# Designing a nanobody against a bacterial DUF5615 protein

Our target was a bacterial protein containing a DUF5615 domain, and the sequence may represent just one domain of it.

Target sequence: MQLLFDHNLSHCLMKTLADTYPSSNHLYLMKLDQVSDNIVWEIAKKQNYIIVTKDSDFNELLMIRGFPPKVIWIRSGNCSTKTIETLLRKNYEVIRSFAKDKSIGLLALC

The binder was a nanobody of 114 residues, numbered sequentially along the chain rather than by an antibody scheme.

Starting design: QVQLVESGGGLVQAGGSLRLSCAASGSISGIKEMGWYRQAPGKQRELVAAITSAGLIAYADSVKGRFTLSRDNAKNTVYLQMNSLKPEDTAVYYCNVRIRFSYWGQGTQVTVSS

Folding the sequences together gives this model.
């Protein structure tokens, strides 16, 4: 499974989570951080990414278009990058099961 | 400040082809994406195809394999080659250029008759 971190998440997460999520990327590194969410959606679909975001904007696209791509929605509010790193590590098995599930496209993490 | 010149729309029989063009000029430093959206009567505007500054191209599923987006960087122009047109492709097609904000063309009508 491959995670794609939204603009509002630190791209340092790729380095700090490389042991757990080695195929992950970030919108900034792909030069997608200033393109429309519509384009991000289609590229994530084509390249088999799971989008990780703090915003609800991708939830709307999911409701309209369905998955793929799937969305992990981090609902922690204003939290540190280290808190987000810990959250993703703690929930590795839940995220792995979510990625394989054929009927669920949204995972909310708190 | 940004001017978009669209051309190439019209009426065509099902199975036919059209080529749309959109030339951007004015304050166009730092374009992040260029492409095409479409809007059929009573429907929301939807992405058709767009190209990013890094050269990544996105297509809507409904047009993949039939439409080809290309870009002439020297002219800041994108072209949409539309092959195997179907009546459901009937819409107003809008050029979109994103810099800091999105800029939209006036729209060009594409009508595909059965």
């Amino acid at each position: 499974m491959q995670l794609l971190f939204d603009h509002n998440l630190s791209h340092c997460l790729m380095k700090t989570l490389a042991d757990t999520y080695p195929s992950s990327n970030h919108l900034y590194l792909m030069k997608l951080d200033q393109v429309s969410d519509n384009i991000v959606w289609e590229i994530a679909k084509k390249q088999n990414y799971i989008i990780v975001t703090k915003d609800s904007d991708f939830n709307e696209l999911l409701m309209i278009r369905g998955f793929p791509p799937k969305v992990i929605w981090i609902r922690s509010g204003n939290c540190s990058t280290k808190t987000i790193e810990t959250l993703l590590r703690k929930n590795y098995e839940v995220i792995r099961s979510f990625a394989k599930d054929k009927s669920i496209g949204l995972l909310a993490l708190c | 400040q940004v001017q978009l010149v669209e051309s190439g729309g019209g009426l065509v029989q099902a199975g036919g082809s059209l080529r749309l063009s959109c030339a951007a000029s004015g304050s166009i430093s730092g374009i992040k994406e260029m492409g095409w959206y479409r809007q059929a009567p009573g429907k929301q505007r939807e992405l058709v195809a767009a190209i990013t500054s890094a050269g990544l191209i996105a297509y809507a599923d409904s047009v993949k394999g039939r439409f080809t987006l290309s870009r002439d960087n020297a002219k800041n122009t994108v072209y949409l080659q539309m092959n195997s047109l179907k009546p459901e492709d009937t819409a107003v097609y809008y050029c979109n250029v994103r810099i800091r904000f999105s800029y939209w063309g006036q729209g060009t009508q594409v009508t595909v008759s059965s």

The site on the target combined a helical face, carrying Ile39, Glu42, Ile43, Lys45, Lys46 and Gln47, with a neighbouring stretch from Met30 to Ser36 that was mostly loop. Every structure here was computed, and every binding outcome is a prediction from the modelled interface, not a measurement.

## CDR2 and the helical face

Round one changed the nanobody's Thr52 to Ala and Arg98 to Ser. Thr52 had grazed the target's Leu32, Val35, Ile39 and Ile43, while Arg98, in CDR3, lay against Val35 and hydrogen-bonded to the Gln34 backbone. Predicted affinity decreased, and the starting design stayed. The variant could not be placed reliably, perhaps because shortening both side chains removed too much support.

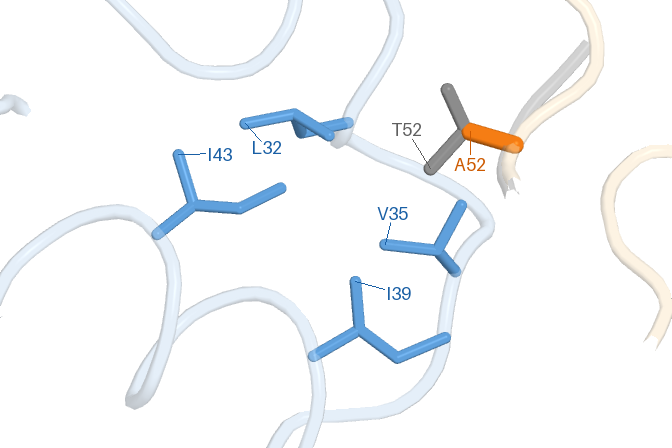
Thr52 to Ala, overlaid on the earlier pose near target Leu32, Val35, Ile39 and Ile43, with the old side chain gray, the new one orange and the target blue. Only one of the repeated predictions is pictured each time, with dashes for its possible hydrogen bonds; only those that persist from model to model count as bonds in the text.

Round two tried Leu56 to Trp and Ile57 to Asp. The leucine had rested on the target's Ile43, and the isoleucine had only brushed Lys46. The modelled interface improved greatly, making this the running best. Trp56 spread across target Met30, Leu32, Ile43 and Gln47 and hydrogen-bonded to the Met30 backbone, while Asp57 formed a salt bridge with Lys46. Both plausibly helped: a broad ring covers more nonpolar surface, and an acid complements lysine.

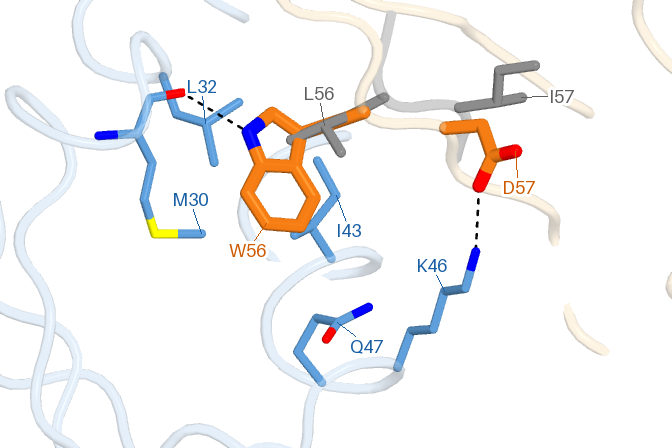
Leu56 to Trp and Ile57 to Asp, with target Met30, Leu32, Ile43, Lys46 and Gln47.

Next came Ala54 to Gly and Tyr59 to Asn. Ala54 had leaned on the target's Lys31, and Tyr59 had skimmed Glu42. This pair was predicted to boost binding and was carried forward. Both new residues touched the target only lightly, so the contacts did not explain the gain, though glycine may have let the loop settle more comfortably.

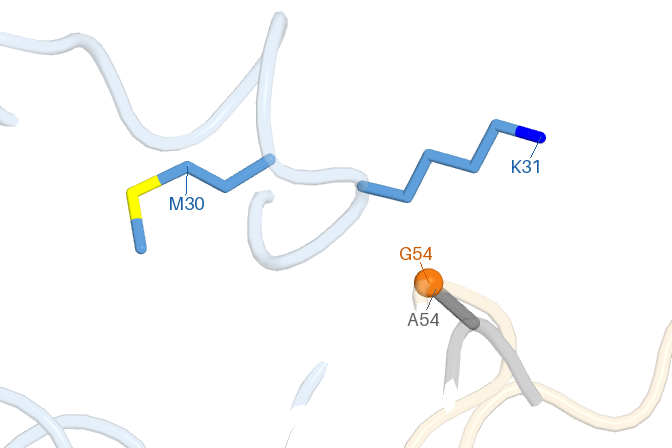
Ala54 to Gly, beside target Met30 and Lys31.

Round four changed Trp56 to Leu, Asp57 to Gln and Ala58 to Tyr. The first two held the nonpolar patch and salt bridge we just met, and Ala58 sat against the target's Glu42. The variant scored far below the running best, with no dependable binding pose. Lost coverage, lost charge and crowding by tyrosine could each have contributed.

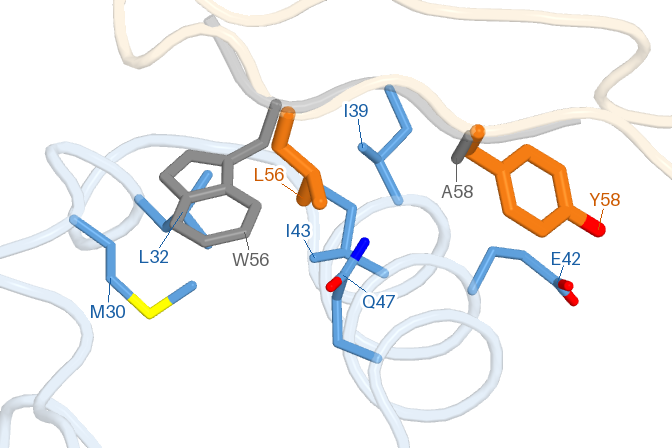
Trp56 to Leu and Ala58 to Tyr, overlaid on the earlier pose with target Met30, Leu32, Glu42 and Ile43.

## The three CDRs and the target's loop

Round five combined Glu33 to Ser with Phe101 to Arg and Ser102 to Asp. Glu33, in CDR1, had hydrogen-bonded to the target's Ser36 and lain against Ile39; the other two had no lasting contact. Predicted affinity increased, and all three were kept. Ser33 merely grazed Ile39, and the new CDR3 residues stayed clear of the target. The cause was unclear, though burying a charged glutamate may have cost more than its hydrogen bonds repaid.

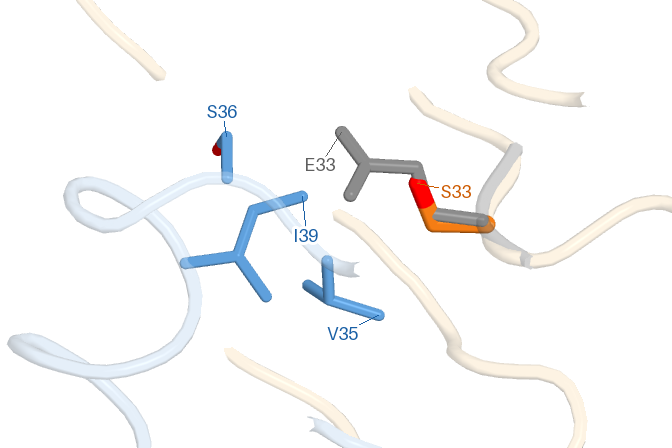
Glu33 to Ser, near target Val35, Ser36 and Ile39.

In round six, Thr52 became Phe and Asn59 became Gln. Thr52 was by now nestled against the target's Leu32 and Val35, while Asn59 brushed Glu42 and Lys46. The modelled interface deteriorated sharply, leaving the pose uncertain. A phenyl ring may have been too large for the threonine's space.

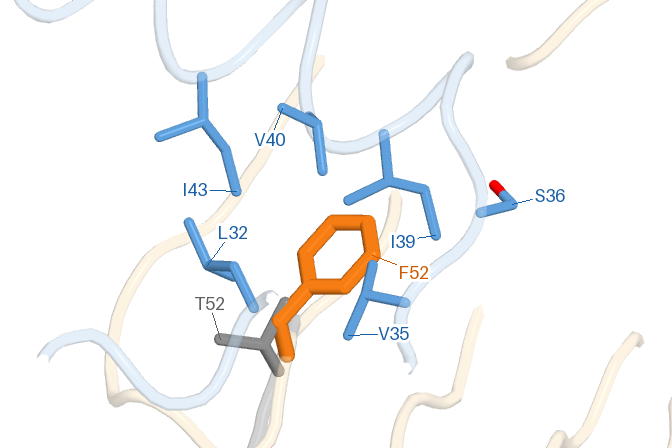
Thr52 to Phe, overlaid on the earlier pose among target Leu32, Val35, Ile39 and Ile43.

Round seven brought Lys32 to Met, Ala58 to Asn and Arg98 to Trp. Lys32 and Arg98 had both hydrogen-bonded to the target's Gln34, Arg98 also met Val35 and Ser36, and Ala58 adjoined Glu42. These mutations were predicted to diminish binding greatly. No trustworthy pose emerged, so we could only suspect lost polar contacts or added bulk.

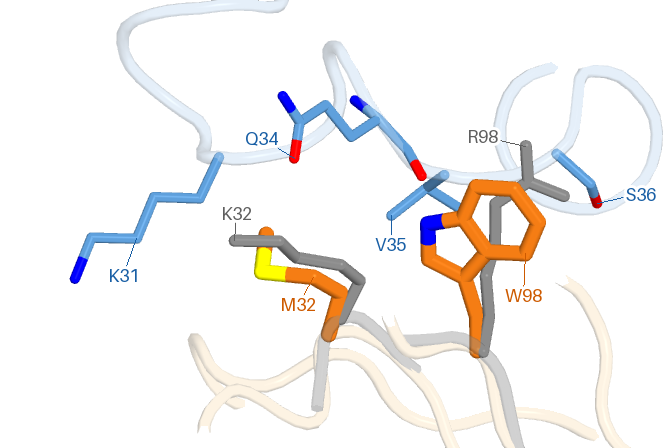
Arg98 to Trp and Lys32 to Met, overlaid on the earlier pose with target Lys31, Gln34, Val35 and Ser36.

Round eight changed Ser33 to Val, Ser53 to Thr and Gly54 to Thr. Ser33 had lightly touched the target's Ile39, Ser53 its Lys31, and Gly54 both Met30 and Lys31. Predicted affinity fell steeply. Val33 reached Val35 and Thr54 pressed on Lys31, but the binder's Trp56 lost its hydrogen bond, and Ala50 and Thr52 lost some packing. The branched side chains may have nudged CDR2 out of place.

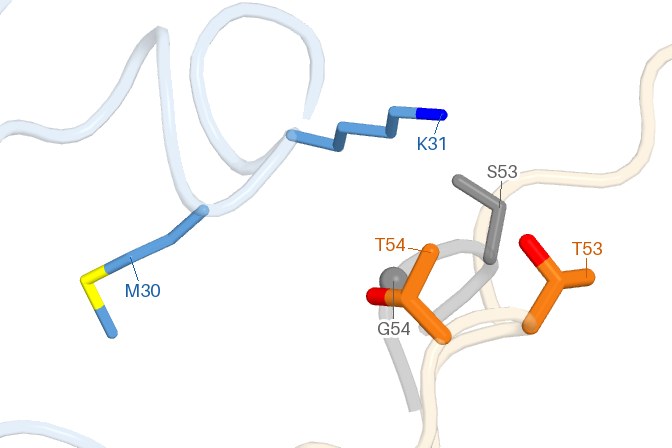
Gly54 to Thr and Ser53 to Thr, beside target Met30 and Lys31.

Those same lightly engaged serines changed in round nine, Ser33 to His and Ser53 to Ile. The variant scored about level with the running best, which was retained. His33 settled against the target's Val35 and Ile39, and Ile53 against Lys31, so extra contact brought no net predicted benefit.

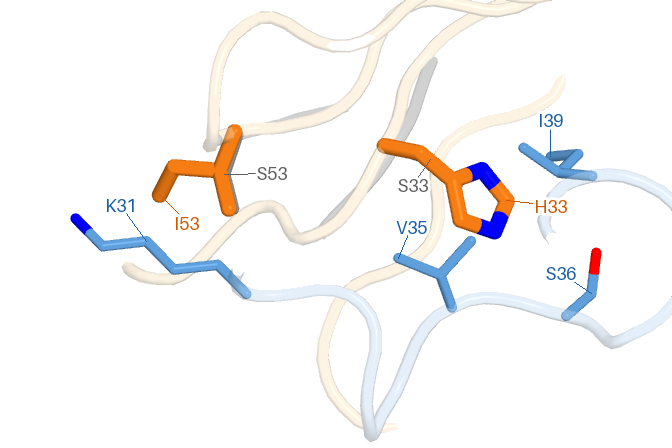
Ser33 to His and Ser53 to Ile, with target Lys31, Val35, Ser36 and Ile39.

Round ten tried Ser33 to Trp, Gly54 to Lys and Asp57 to Asn, replacing two light contacts and the salt bridge to the target's Lys46. The modelled interface deteriorated badly, and its geometry became unreliable. Tryptophan may have crowded the surface, the new lysine may have repelled target Lys31, and asparagine lacked the charge to pair with Lys46.

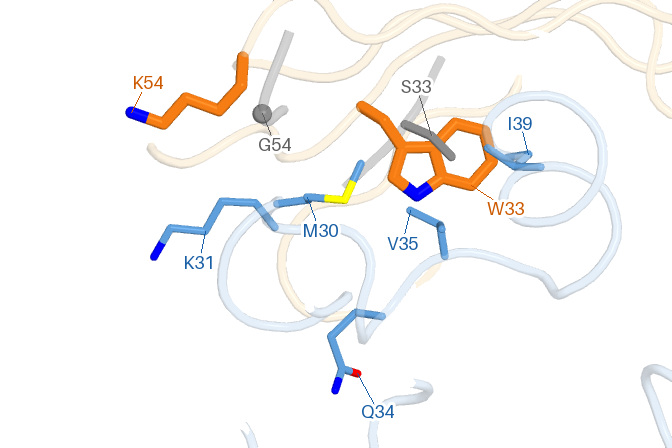
Ser33 to Trp and Gly54 to Lys, near target Met30, Lys31, Val35 and Ile39.

## Around the target's Glu42 and Lys46

Round eleven changed Ala58 to Leu and Asn59 to Arg. Both had bordered the target's Glu42, with Asn59 also skimming Lys46. The result scored below the running best. Leu58 met Ile39 and Ile43, and Arg59 made a backbone hydrogen bond with Lys46, but the binder's Asp57 lost its salt bridge. Positive charge beside that lysine was probably unwelcome.

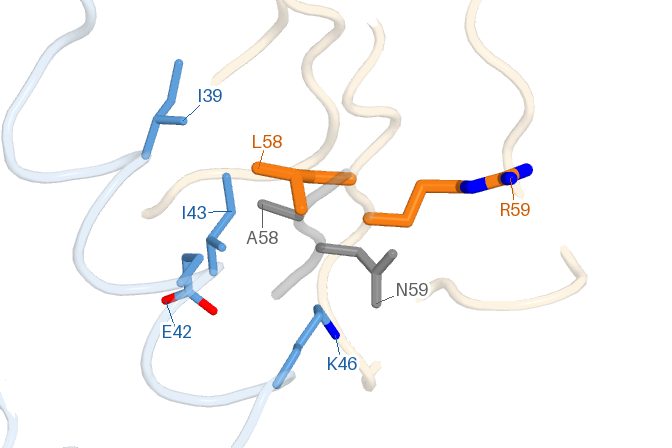
Ala58 to Leu and Asn59 to Arg, with target Ile39, Glu42, Ile43 and Lys46.

Round twelve took Ser33 to Gly, Asn59 to Phe and Arg98 to Ile. The first two had been marginal contacts, whereas Arg98 engaged the target from Gln34 to Ser36. Predicted affinity decreased substantially. Gly33 lost touch, Phe59 only grazed Glu42, Ile98 retained just Val35, and the binder's Thr52 slipped off Val35. No single cause stood out.

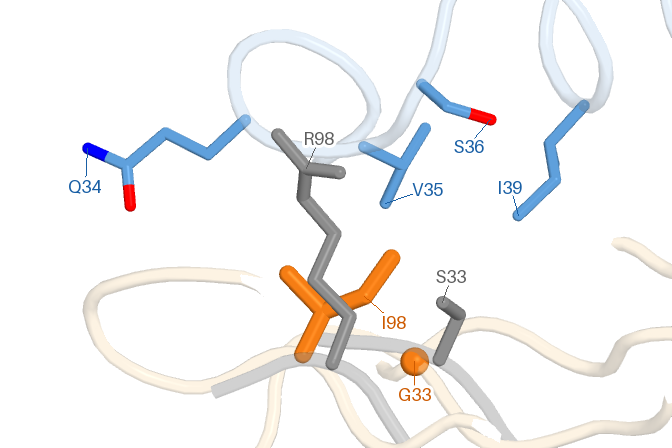
Arg98 to Ile and Ser33 to Gly, near target Gln34, Val35, Ser36 and Ile39.

Round thirteen changed Ser29 to Asp, Asn59 to Glu and Arg98 to Gly. Ser29 had no steady partner, Asn59 brushed the target's Glu42 and Lys46, and Arg98 still held the loop. The modelled interface improved, giving a new running best. Asp29 and Gly98 stayed out of contact, but Glu59 joined Asp57 in pairing with Lys46, and the binder's Asp61 no longer sat close to the like-charged Glu42. Better charge matching was the likely reason, and Arg98 was dispensable in this combination.

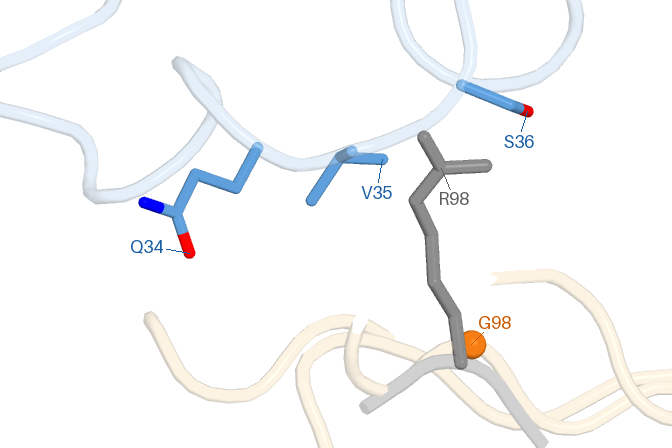
Arg98 to Gly, beside target Gln34, Val35 and Ser36.

## The CDR2 turn beside Met30 and Lys31

Round fourteen tried Gly54 to Ala and Asp57 to Ile. The glycine had skimmed the target's Met30 and Lys31, and the aspartate had paired with Lys46. This was predicted to diminish binding. Ala54 rested on Lys31, but Ile57 could form no salt bridge, and the binder's Asp61 again approached target Glu42. Poorer electrostatics may account for the decline.

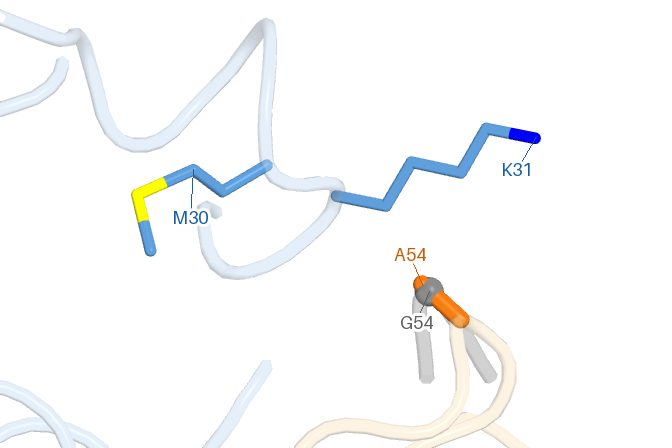
Gly54 to Ala, next to target Met30 and Lys31.

In round fifteen, Ser33 went to Tyr and Gly54 to Gln, where the originals had just brushed the target's Ile39, Met30 and Lys31. The variant scored far below the running best. Tyr33 covered Val35 and Ile39, and Gln54 met Lys31, but the binder's Thr52 lost Val35, suggesting that the added bulk disturbed the fit.

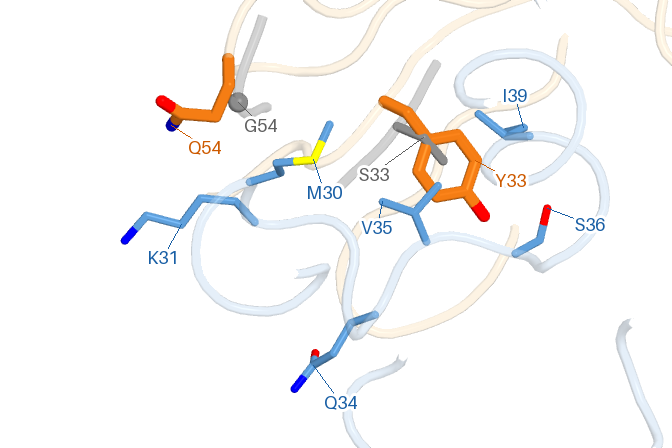
Ser33 to Tyr and Gly54 to Gln, with target Met30, Lys31, Val35 and Ile39.

Round sixteen changed Ser53 to Gly and Gly54 to Leu, both previously in faint contact with the target's Lys31. Predicted affinity decreased. Gly53 lost contact, while Leu54 lay against Met30 and Lys31. The turn may have needed glycine's backbone freedom specifically at position 54.

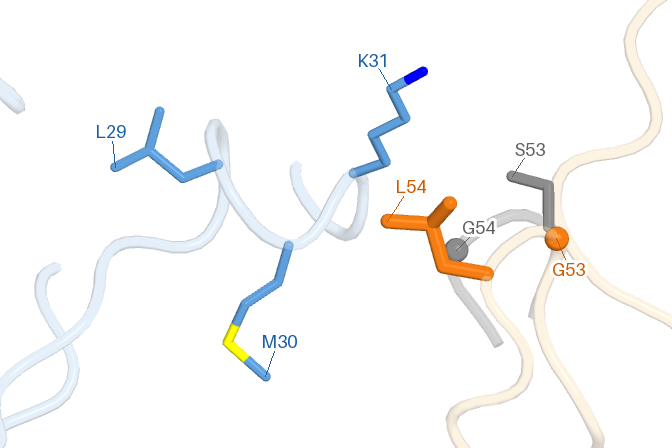
Gly54 to Leu and Ser53 to Gly, near target Leu29, Met30 and Lys31.

## The whole interface

The overall best came from round thirteen, with a confidently modelled interface that scored far above the start. Its mutations left Asp29, Ser33, Gly54, Trp56, Asp57, Glu59, Gly98, Arg101 and Asp102 in the nanobody.

Final design: QVQLVESGGGLVQAGGSLRLSCAASGSIDGIKSMGWYRQAPGKQRELVAAITSGGWDAEADSVKGRFTLSRDNAKNTVYLQMNSLKPEDTAVYYCNVGIRRDYWGQGTQVTVSS

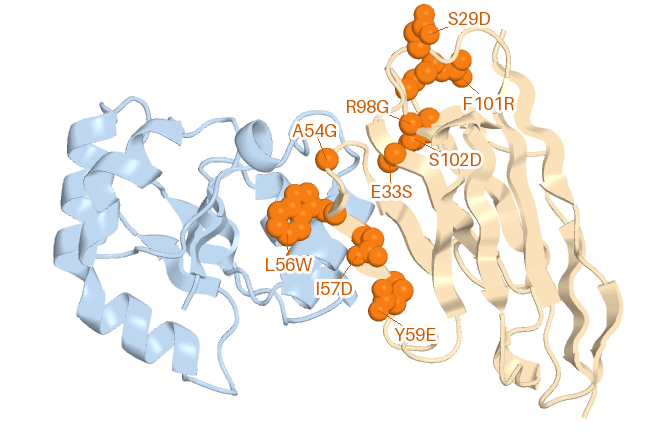
The final complex, with the target pale blue, the binder pale orange and side chains that differ from the start as orange spheres.

So what did this target want? Mutations always came in groups, which makes individual assignments inferences, but the predictions favored an interface carried mainly by CDR2. They favored a broad aromatic at binder position 56, over the target's Met30, Leu32, Ile43 and Gln47, and acids at 57 and 59 facing Lys46. Compact Ala50, Thr52 and Ala58 fitted closely against the target, supported by framework Leu47 on Ile39 and Glu42, Asp61 paired with Lys45, and CDR1's Lys32 against Gln34.

The predictions also favored glycine at 54 and serine at 33, although histidine at 33 was tolerated alongside Ile53. They argued against large aromatics at 33, 52 or 58, any side chain at 54, losing the acid at 57, and positive charge beside the target's Lys46.